Mutating a nanobody against a pentapeptide-repeat protein

The target was a putative pentapeptide-repeat-containing domain protein from Nostocales.

Target sequence: MTALELLQRYAAGERRFIEVDLSGINLSGANLSEIDLCRCNLRNINLSGANLLGGSLMGSDLSGANLSKANLESVAMQGTNLENATLLGARTIETEFAGAFFRNTTTEEGDIVQGSEYFD

Starting nanobody, numbered sequentially along the chain: DVQLVESGGGLVQAGGSLRLSCAASGFTIESYYTYWGRQAPGKGREWVSGIFRRSDSTAYASSVKGRFTISRDNAKNTLYLQMNNLKPEDTALYYCARGGGGSRKSSYYWGQGTQVTVSS

This is the structural model for those sequences.
């Protein structure tokens, strides 16, 4: 799915994009509050500065994703793969990371998680 | 007063099924991120399955995908885990949890758990 197609469907009121391939697309700065991206392929996606408030990335592959400065407030991130992803400067208030996989992941504070870790 | 009470565990033969329930009180289950975790003897806690608070979108650990189904009943304020084709490796204390506090490391609230023992 292209970025344009996603944004057009979102603007039309669609919120559920389950098991969609969005790998490598550019959604930088997009307003996607409450979007449901459960079990999506989000590898290398650019979501820098995007507003995902209250949405879900649960079970998605975010390896290599750019989430820098994204609003992740109240976002479900359970079971995500965050290998090589960056969250630098993201807003992570009430963000749920249970089961998220961190390896070479840049945190919102700029620390790099080295080695494989899962949050429980 | 937040409380999570698990039930439905027990001893079952390999290949069998169990349905776990988690009765929540002190909060509305659809207003928070909720999930099932488990802890096998001598191992750390493992995230098993989660459900997105605004929809019925779900995600599963790879070890249980296709065998376990998470669901909830908002009217009963209850989270469920249907476990089919159980294996000895599924033997663990199963607990439900509510995400909270904006922590990357863990859910703030969880129940005492219900024991599931799968014999070969």
């Amino acid at each position: 799915m292209t970025a344009l197609e996603l944004l057009q469907r979102y603007a039309a009121g669609e919120r559920r994009f389950i098991e969609v391939d969005l790998s490598g697309i550019n959604l930088s700065g997009a307003n996607l509050s409450e979007i449901d991206l459960c079990r999506c392929n989000l590898r290398n996606i650019n979501l820098s500065g995007a507003n995902l408030l209250g949405g879900s990335l649960m079970g998605s592959d975010l390896s290599g994703a750019n989430l820098s400065k994204a609003n992740l407030e109240s976002v479900a991130m359970q079971g995500t793969n965050l290998e090589n992803a960056t969250l630098l400067g993201a807003r992570t208030i009430e963000t749920e990371f249970a089961g998220a996989f961190f390896r070479n992941t840049t945190t919102e504070e700029g620390d790099i998680v080295q080695g494989s870790e899962y949050f429980d | 007063d937040v409380q999570l009470v698990e039930s439905g565990g027990g001893l079952v033969q390999a290949g069998g099924s169990l349905r776990l329930s988690c009765a929540a009180s002190g909060f509305t289950i659809e207003s928070y991120y909720t999930y099932w975790g488990r802890q096998a003897p001598g191992k750390g806690r493992e995230w098993v399955s989660g459900i997105f608070r605004r929809s019925d979108s779900t995600a599963y650990a790879s070890s249980v995908k296709g065998r376990f189904t998470i669901s909830r009943d908002n009217a009963k304020n209850t989270l469920y885990l249907q476990m089919n084709n159980l294996k000895p490796e599924d033997t663990a204390l199963y607990y439900c949890a509510r995400g909270g506090g904006g922590s990357r490391k863990s859910s703030y609230y969880w129940g005492q758990g219900t024991q599931v023992t799968v014999s070969s």

All that is said here about binding rests on predicted interfaces, with structures and outcomes computed rather than measured.

The first mutant was S106G, in the binder's CDR3, and predicted affinity was essentially unchanged. Neither serine nor glycine kept up a contact with the target, so the hydroxyl apparently contributed little. The starting design remained the parent sequence, the one against which the next mutant was judged.

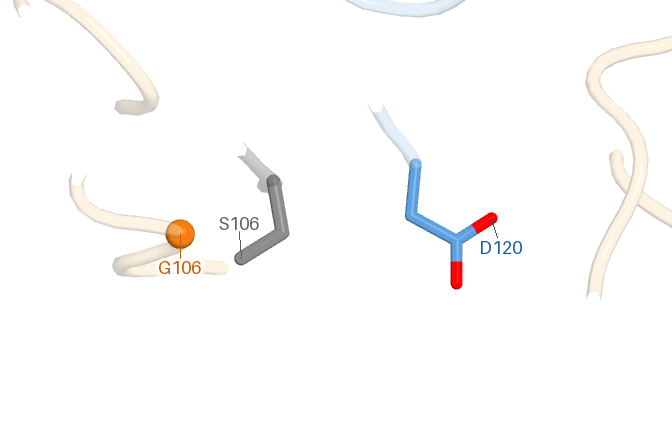
S106G near target D120, with the old side chain gray, the new one orange and target residues blue. These views use one predicted model apiece and draw its polar contacts as dashes; the description keeps to bonds found in a majority of the models.

With A59P, in CDR2, predicted affinity fell. The alanine's methyl group had rested against target M58, whereas the proline mutant could not be placed reliably. Proline restricts the backbone and removes an amide hydrogen, which may have distorted this stretch. Alanine stayed.

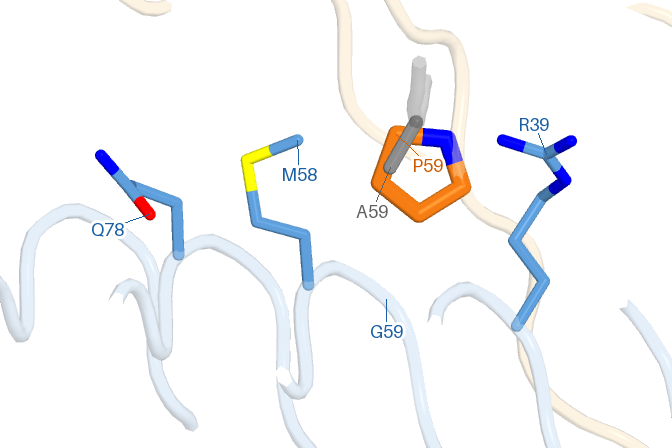
A59P with target R39, M58, G59 and Q78.

Y108R, in CDR3, brought a predicted gain. The tyrosine had made no lasting contact, but arginine formed salt bridges with target E96 and D120 and lay against target F119. A long, positive side chain seemed well suited to these acids and their aromatic neighbor. R108 entered the parent sequence.

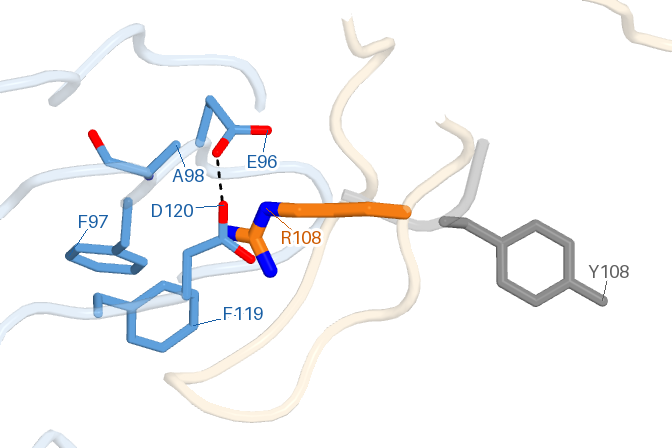
Y108R with target E96, F119 and D120.

At the same position, R108I was disfavored by the calculation. Isoleucine only grazed target D120. Both salt bridges and the contact with target F119 disappeared, as did a hydrogen bond from the backbone of binder G100 to target E96. Hydrophobic bulk was evidently no substitute for charge and reach, and arginine was retained.

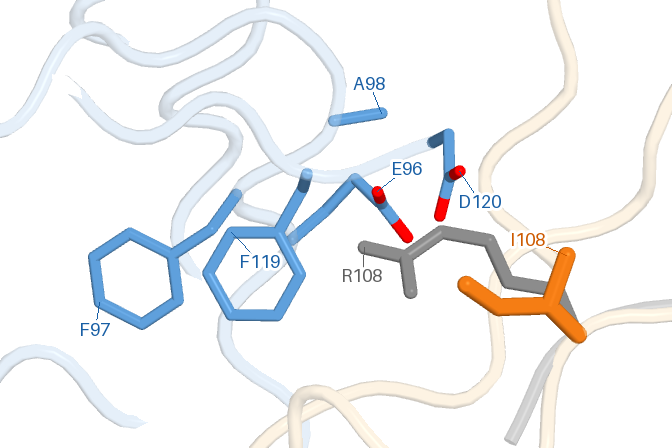
R108I with target E96, F119 and D120.

Next came R53G in CDR2, and predicted affinity fell sharply. The arginine had only brushed target G54 and S74, yet without it no convincing complex emerged. Such light contacts did not explain so large a loss, though glycine may have made the loop too flexible. The mutation was dropped.

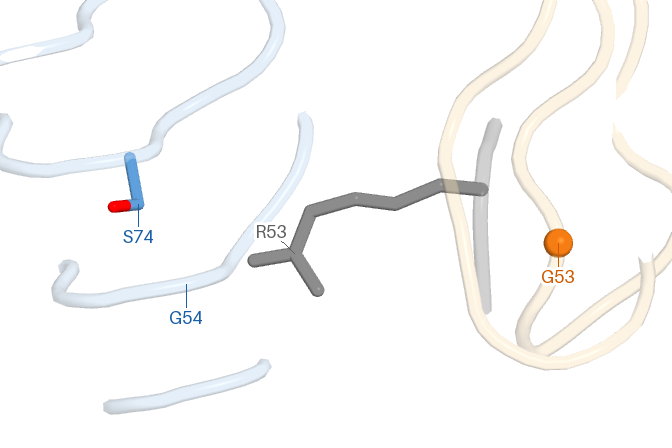
R53G beside target G54 and S74.

The triple mutant Y35H/G50N/S55H, spanning CDR1 and CDR2, had much lower predicted affinity. In the parent sequence, Y35 leaned on target A98, G50 lay close to target M58 and Q78, and S55 hydrogen-bonded to target D36. The mutant's placement was uncertain. Enlarging two small residues could have crowded the interface, but no single mutation could be blamed, and none was kept.

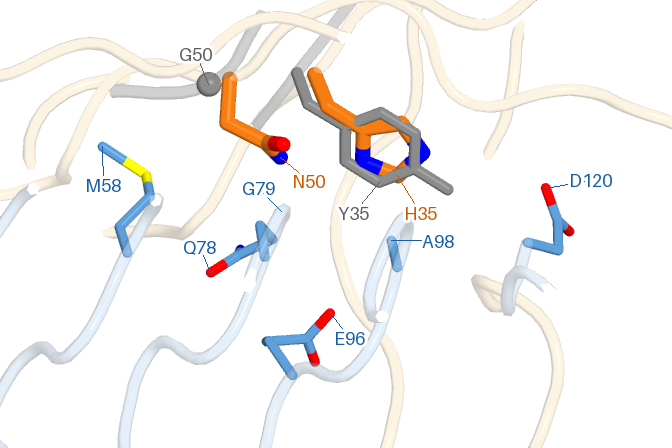
Y35H and G50N with target M58, Q78, E96 and A98.

S103K, in CDR3, left predicted affinity about level. Serine had skimmed target T92, F97, E108 and F119, while lysine found no consistent partner. Simply adding a positive charge near an acidic patch did not produce a salt bridge, and the parent sequence stood.

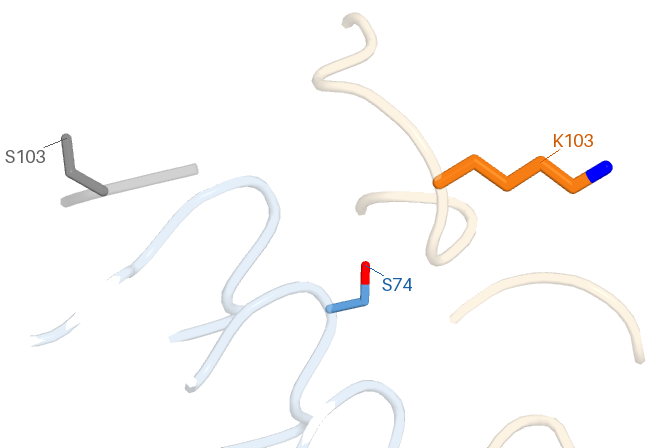
S103K and target S74, with the old binder laid onto the new pose.

When that serine was instead mutated to glycine, S103G, predicted affinity rose. The backbone of G103 hydrogen-bonded to the backbone of target T92, although binder G100 lost its bond to target E96. Glycine can adopt backbone angles that other residues resist, which probably let the loop settle against the target. G103 was carried forward.

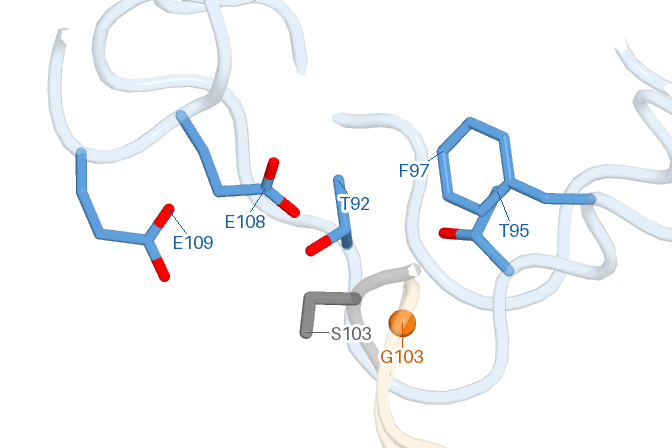
S103G with target T92, F97 and E108.

Back in CDR2, R53K produced a predicted loss. Arginine had lightly touched target G54 and S74, and lysine retained only the slight contact with S74. Since the charge was preserved, arginine's length or its broad guanidinium group may have mattered, though the contacts offered little evidence. R53 stayed.

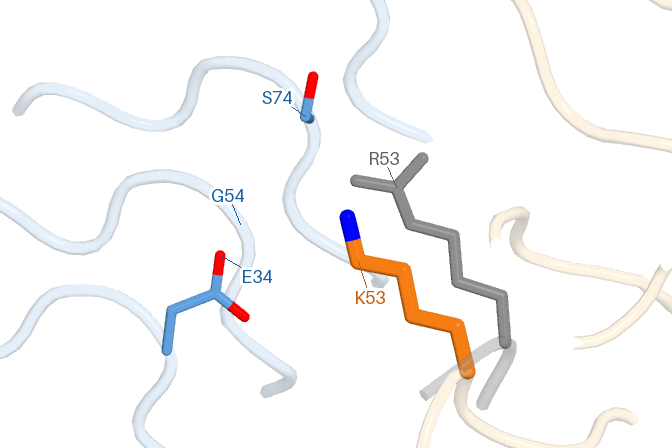
R53K with target E34, G54 and S74.

For K105L, in CDR3, predicted affinity decreased steeply. Lysine had made only a glancing contact with target F119, and the leucine mutant had no dependable binding geometry. That contact could not account for the result. Losing a positive charge near an acidic surface was one possible cause, and the lysine was kept.

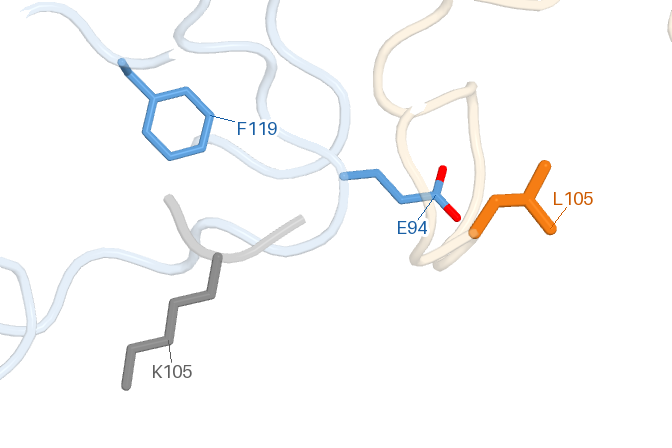
K105L laid onto the earlier design's pose, with target E94 and F119.

One residue along, S106L lowered predicted affinity. Serine had scarcely reached target F119, whereas leucine pressed against target E94 and hydrogen-bonded to it through its own backbone. Binder R53 also gained bonds to target E34 and G54. However, binder R104 lost its salt bridges to target E108 and E109 and its contact with target T107. The new interactions apparently could not repay the loss of that anchor, and the mutant was set aside.

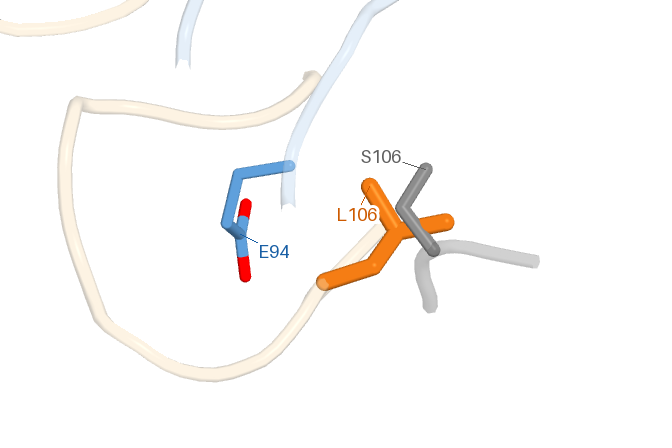
S106L and target E94, with the old binder laid onto the new pose.

A59K, in CDR2, was strongly disfavored by the calculation. Where alanine had fitted against target M58, a long, charged side chain left the binder without a credible position. There may have been too little room for lysine, and it was not adopted.

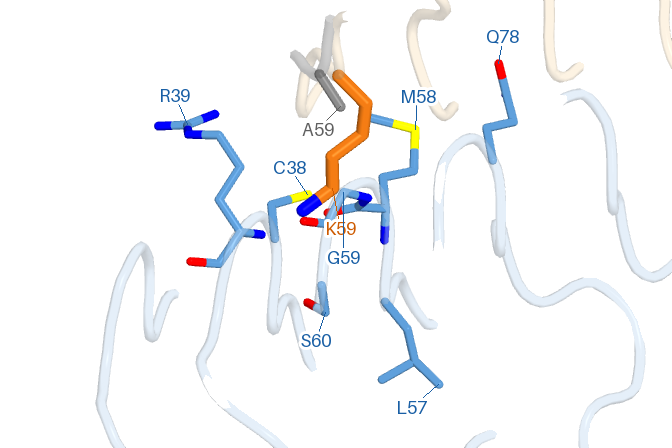
A59K laid onto the earlier design's pose, with target R39, M58 and Q78.

Methionine at that position, A59M, gave a large predicted loss. A hydrophobic side chain might seem a natural partner for target M58, but again the complex could not be modelled with confidence. Together with proline and lysine, this suggested a tight site suited to a small residue with an ordinary backbone. Alanine remained.

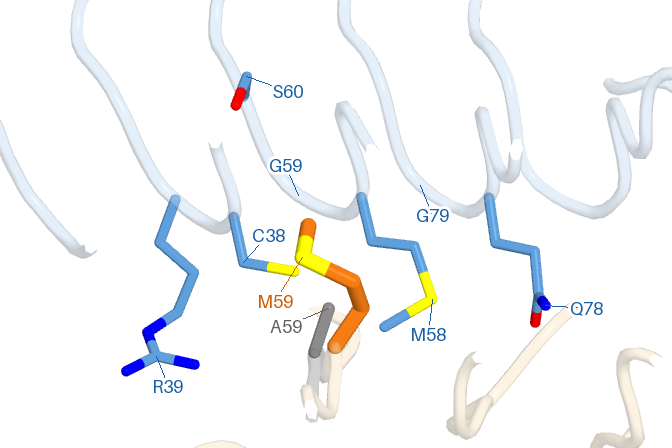
A59M laid onto the earlier design's pose, with target M58, G59 and Q78.

With E30G/Y33H/R54Y, across CDR1 and CDR2, predicted affinity increased. Binder position 30 had no persistent contact before or after. H33 kept the tyrosine's hydrogen bond to the backbone of target S74 and its packing against target A76 and E96, but gave up the backbone bond to A76 and the packing against S74 and V75. Binder position 54 traded a salt bridge with target E34 for contact with target G54, where the lack of a side chain may have let a ring lie close. The credit could not be divided, and all three joined the parent sequence.

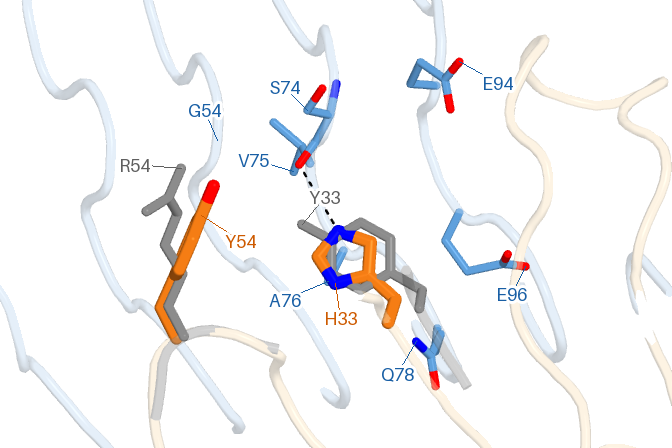
Y33H and R54Y with target G54, S74, A76 and E96.

G101T, in CDR3, made predicted affinity much higher. Glycine had just reached target E94, and threonine itself only grazed target I93 and E94. The larger changes lay around it. Binder H33 and the backbone of binder G102 both gained hydrogen bonds to the backbone of target E94, while binder G103 let go of target T92. The branched threonine plausibly steadied the loop in a shape that matched the target's main chain. T101 was carried forward.

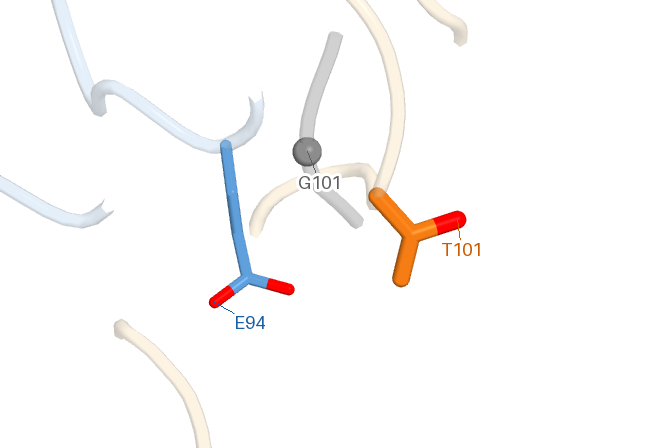
G101T beside target E94.

H33Y/T101G/R108Y restored three starting residues in CDR1 and CDR3, and predicted affinity fell a long way. Y33 bonded to the backbone of target S74 but not to that of E94, and with glycine at 101, binder G102 also lost its bond to E94. Y108 reached the backbone of target F97 and rested on target A98, but could not replace the salt bridge to target E96, which also lost its contact with binder Y35. This pointed to the importance of target E94 and E96, without isolating any one mutation. The parent sequence was unchanged.

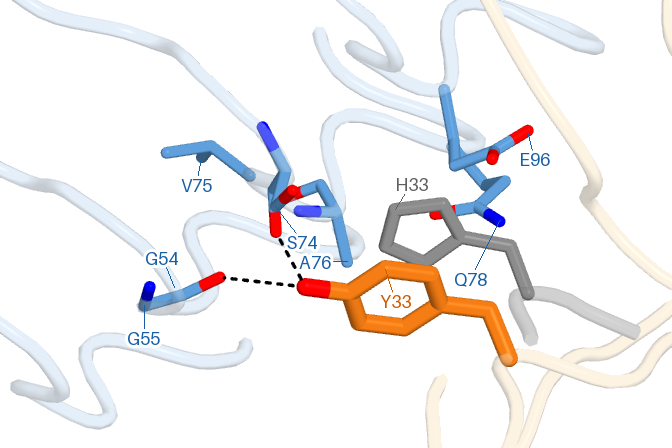
H33Y with target S74, V75, A76 and E96.

In the same two loops, H33K/R104E/R108M led to a heavy predicted loss. No trustworthy arrangement of the complex was found. The mutations removed the histidine that linked the backbones of target S74 and E94, put a negative charge where arginine had paired with target E108 and E109, and neutralized the partner of target E96. Charge repulsion probably contributed, although the effects were inseparable. All three were discarded.

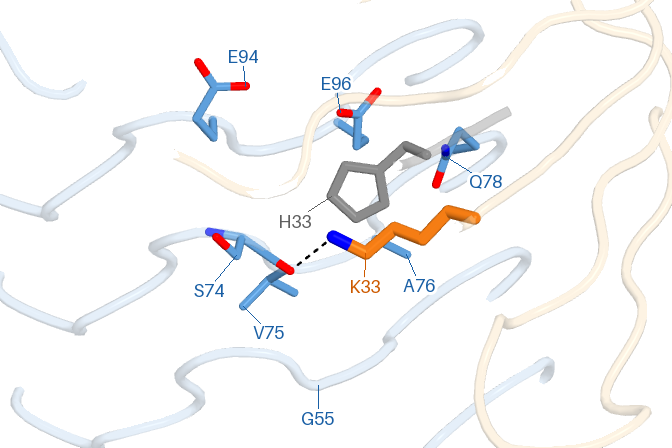
H33K with target S74, A76, E94 and E96.

T34Y/S57W/T58Y put aromatic residues into CDR1 and CDR2, and predicted affinity was far lower. Binder position 34 remained marginally in touch with target Q78. W57 kept the serine's hydrogen bond to target D36 and spread beyond target C38 onto S56 and A76, while Y58 added packing and a hydrogen bond at target R39. Binder F52 and R53 gained contacts too. But binder H33 left target V75 and exchanged its bonds to the backbones of target S74 and E94 for one to target Q78. The added bulk may have displaced a better fit, and the mutant was dropped.

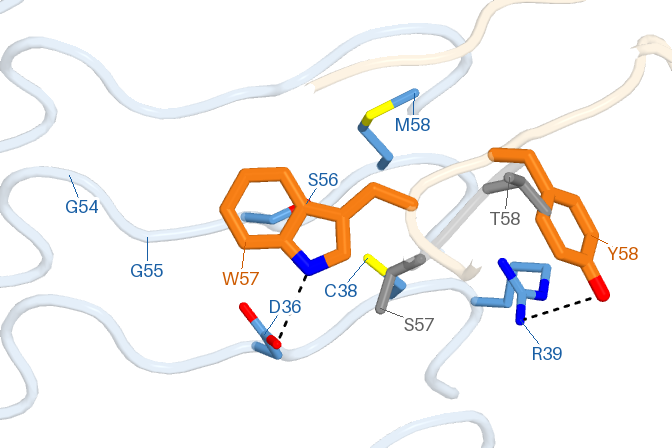
S57W and T58Y with target D36, C38, R39 and S56.

With T58Y alone, predicted affinity decreased. The binder's backbone hydrogen bond to target R39 survived, and the ring added packing against that arginine, so the contacts did not explain the loss. It was smaller than in the triple mutant, suggesting that T34Y, S57W or both had added to the cost there. Threonine stayed.

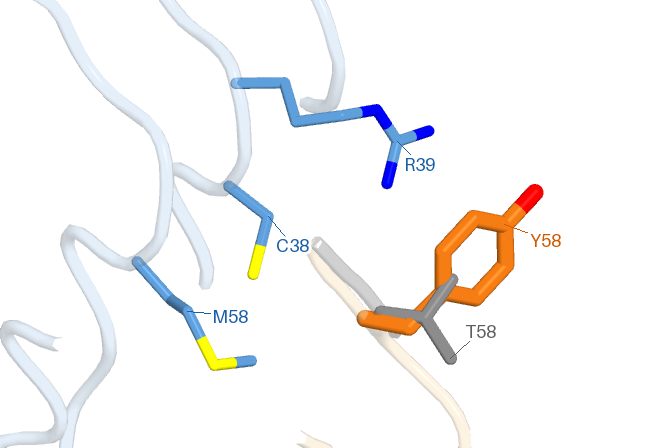
T58Y with target C38, R39 and M58.

The best design overall was therefore E30G/Y33H/R54Y/G101T/S103G/Y108R, with a confidently modelled interface and far higher predicted affinity than the starting nanobody.

Final sequence: DVQLVESGGGLVQAGGSLRLSCAASGFTIGSYHTYWGRQAPGKGREWVSGIFRYSDSTAYASSVKGRFTISRDNAKNTLYLQMNNLKPEDTALYYCARGGTGGRKSSRYWGQGTQVTVSS

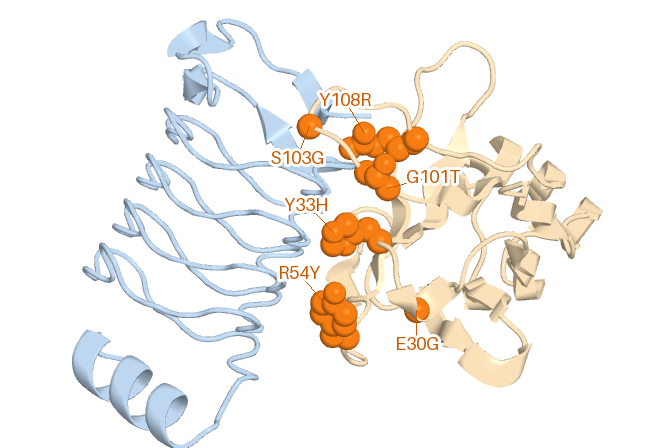
The whole final complex, with the target pale blue, the binder pale orange and side chains that differ from the start as orange spheres.

So what did this target want from a binder? The predictions favored arginines placed to reach its acids, with binder R104 at target E108 and E109 and binder R108 at target E96. They also favored hydrogen bonds to the target's backbone, from binder H33 to S74 and E94 and from binder G102 to E94. Threonine at binder position 101 and glycine at 103 each brought a predicted gain, probably by shaping CDR3, whereas H33 and Y54 were favored as part of a group with G30.

Around that core, the favored designs kept the binder's aromatic Y35, W47 and F52 against the target, along with small CDR2 residues: S55 and S57 bonding to target D36, T58 holding target R39 through its backbone, and A59 fitting against target M58. The calculations argued against proline or long side chains at binder position 59, added aromatic bulk around 57 and 58, leucine at 106, and giving up either anchoring arginine. They also favored keeping binder R53 and K105, however slight their contacts looked. Extra contacts brought no predicted benefit when they came at the expense of the R104 salt bridges or the bonds from H33 to the target's backbone.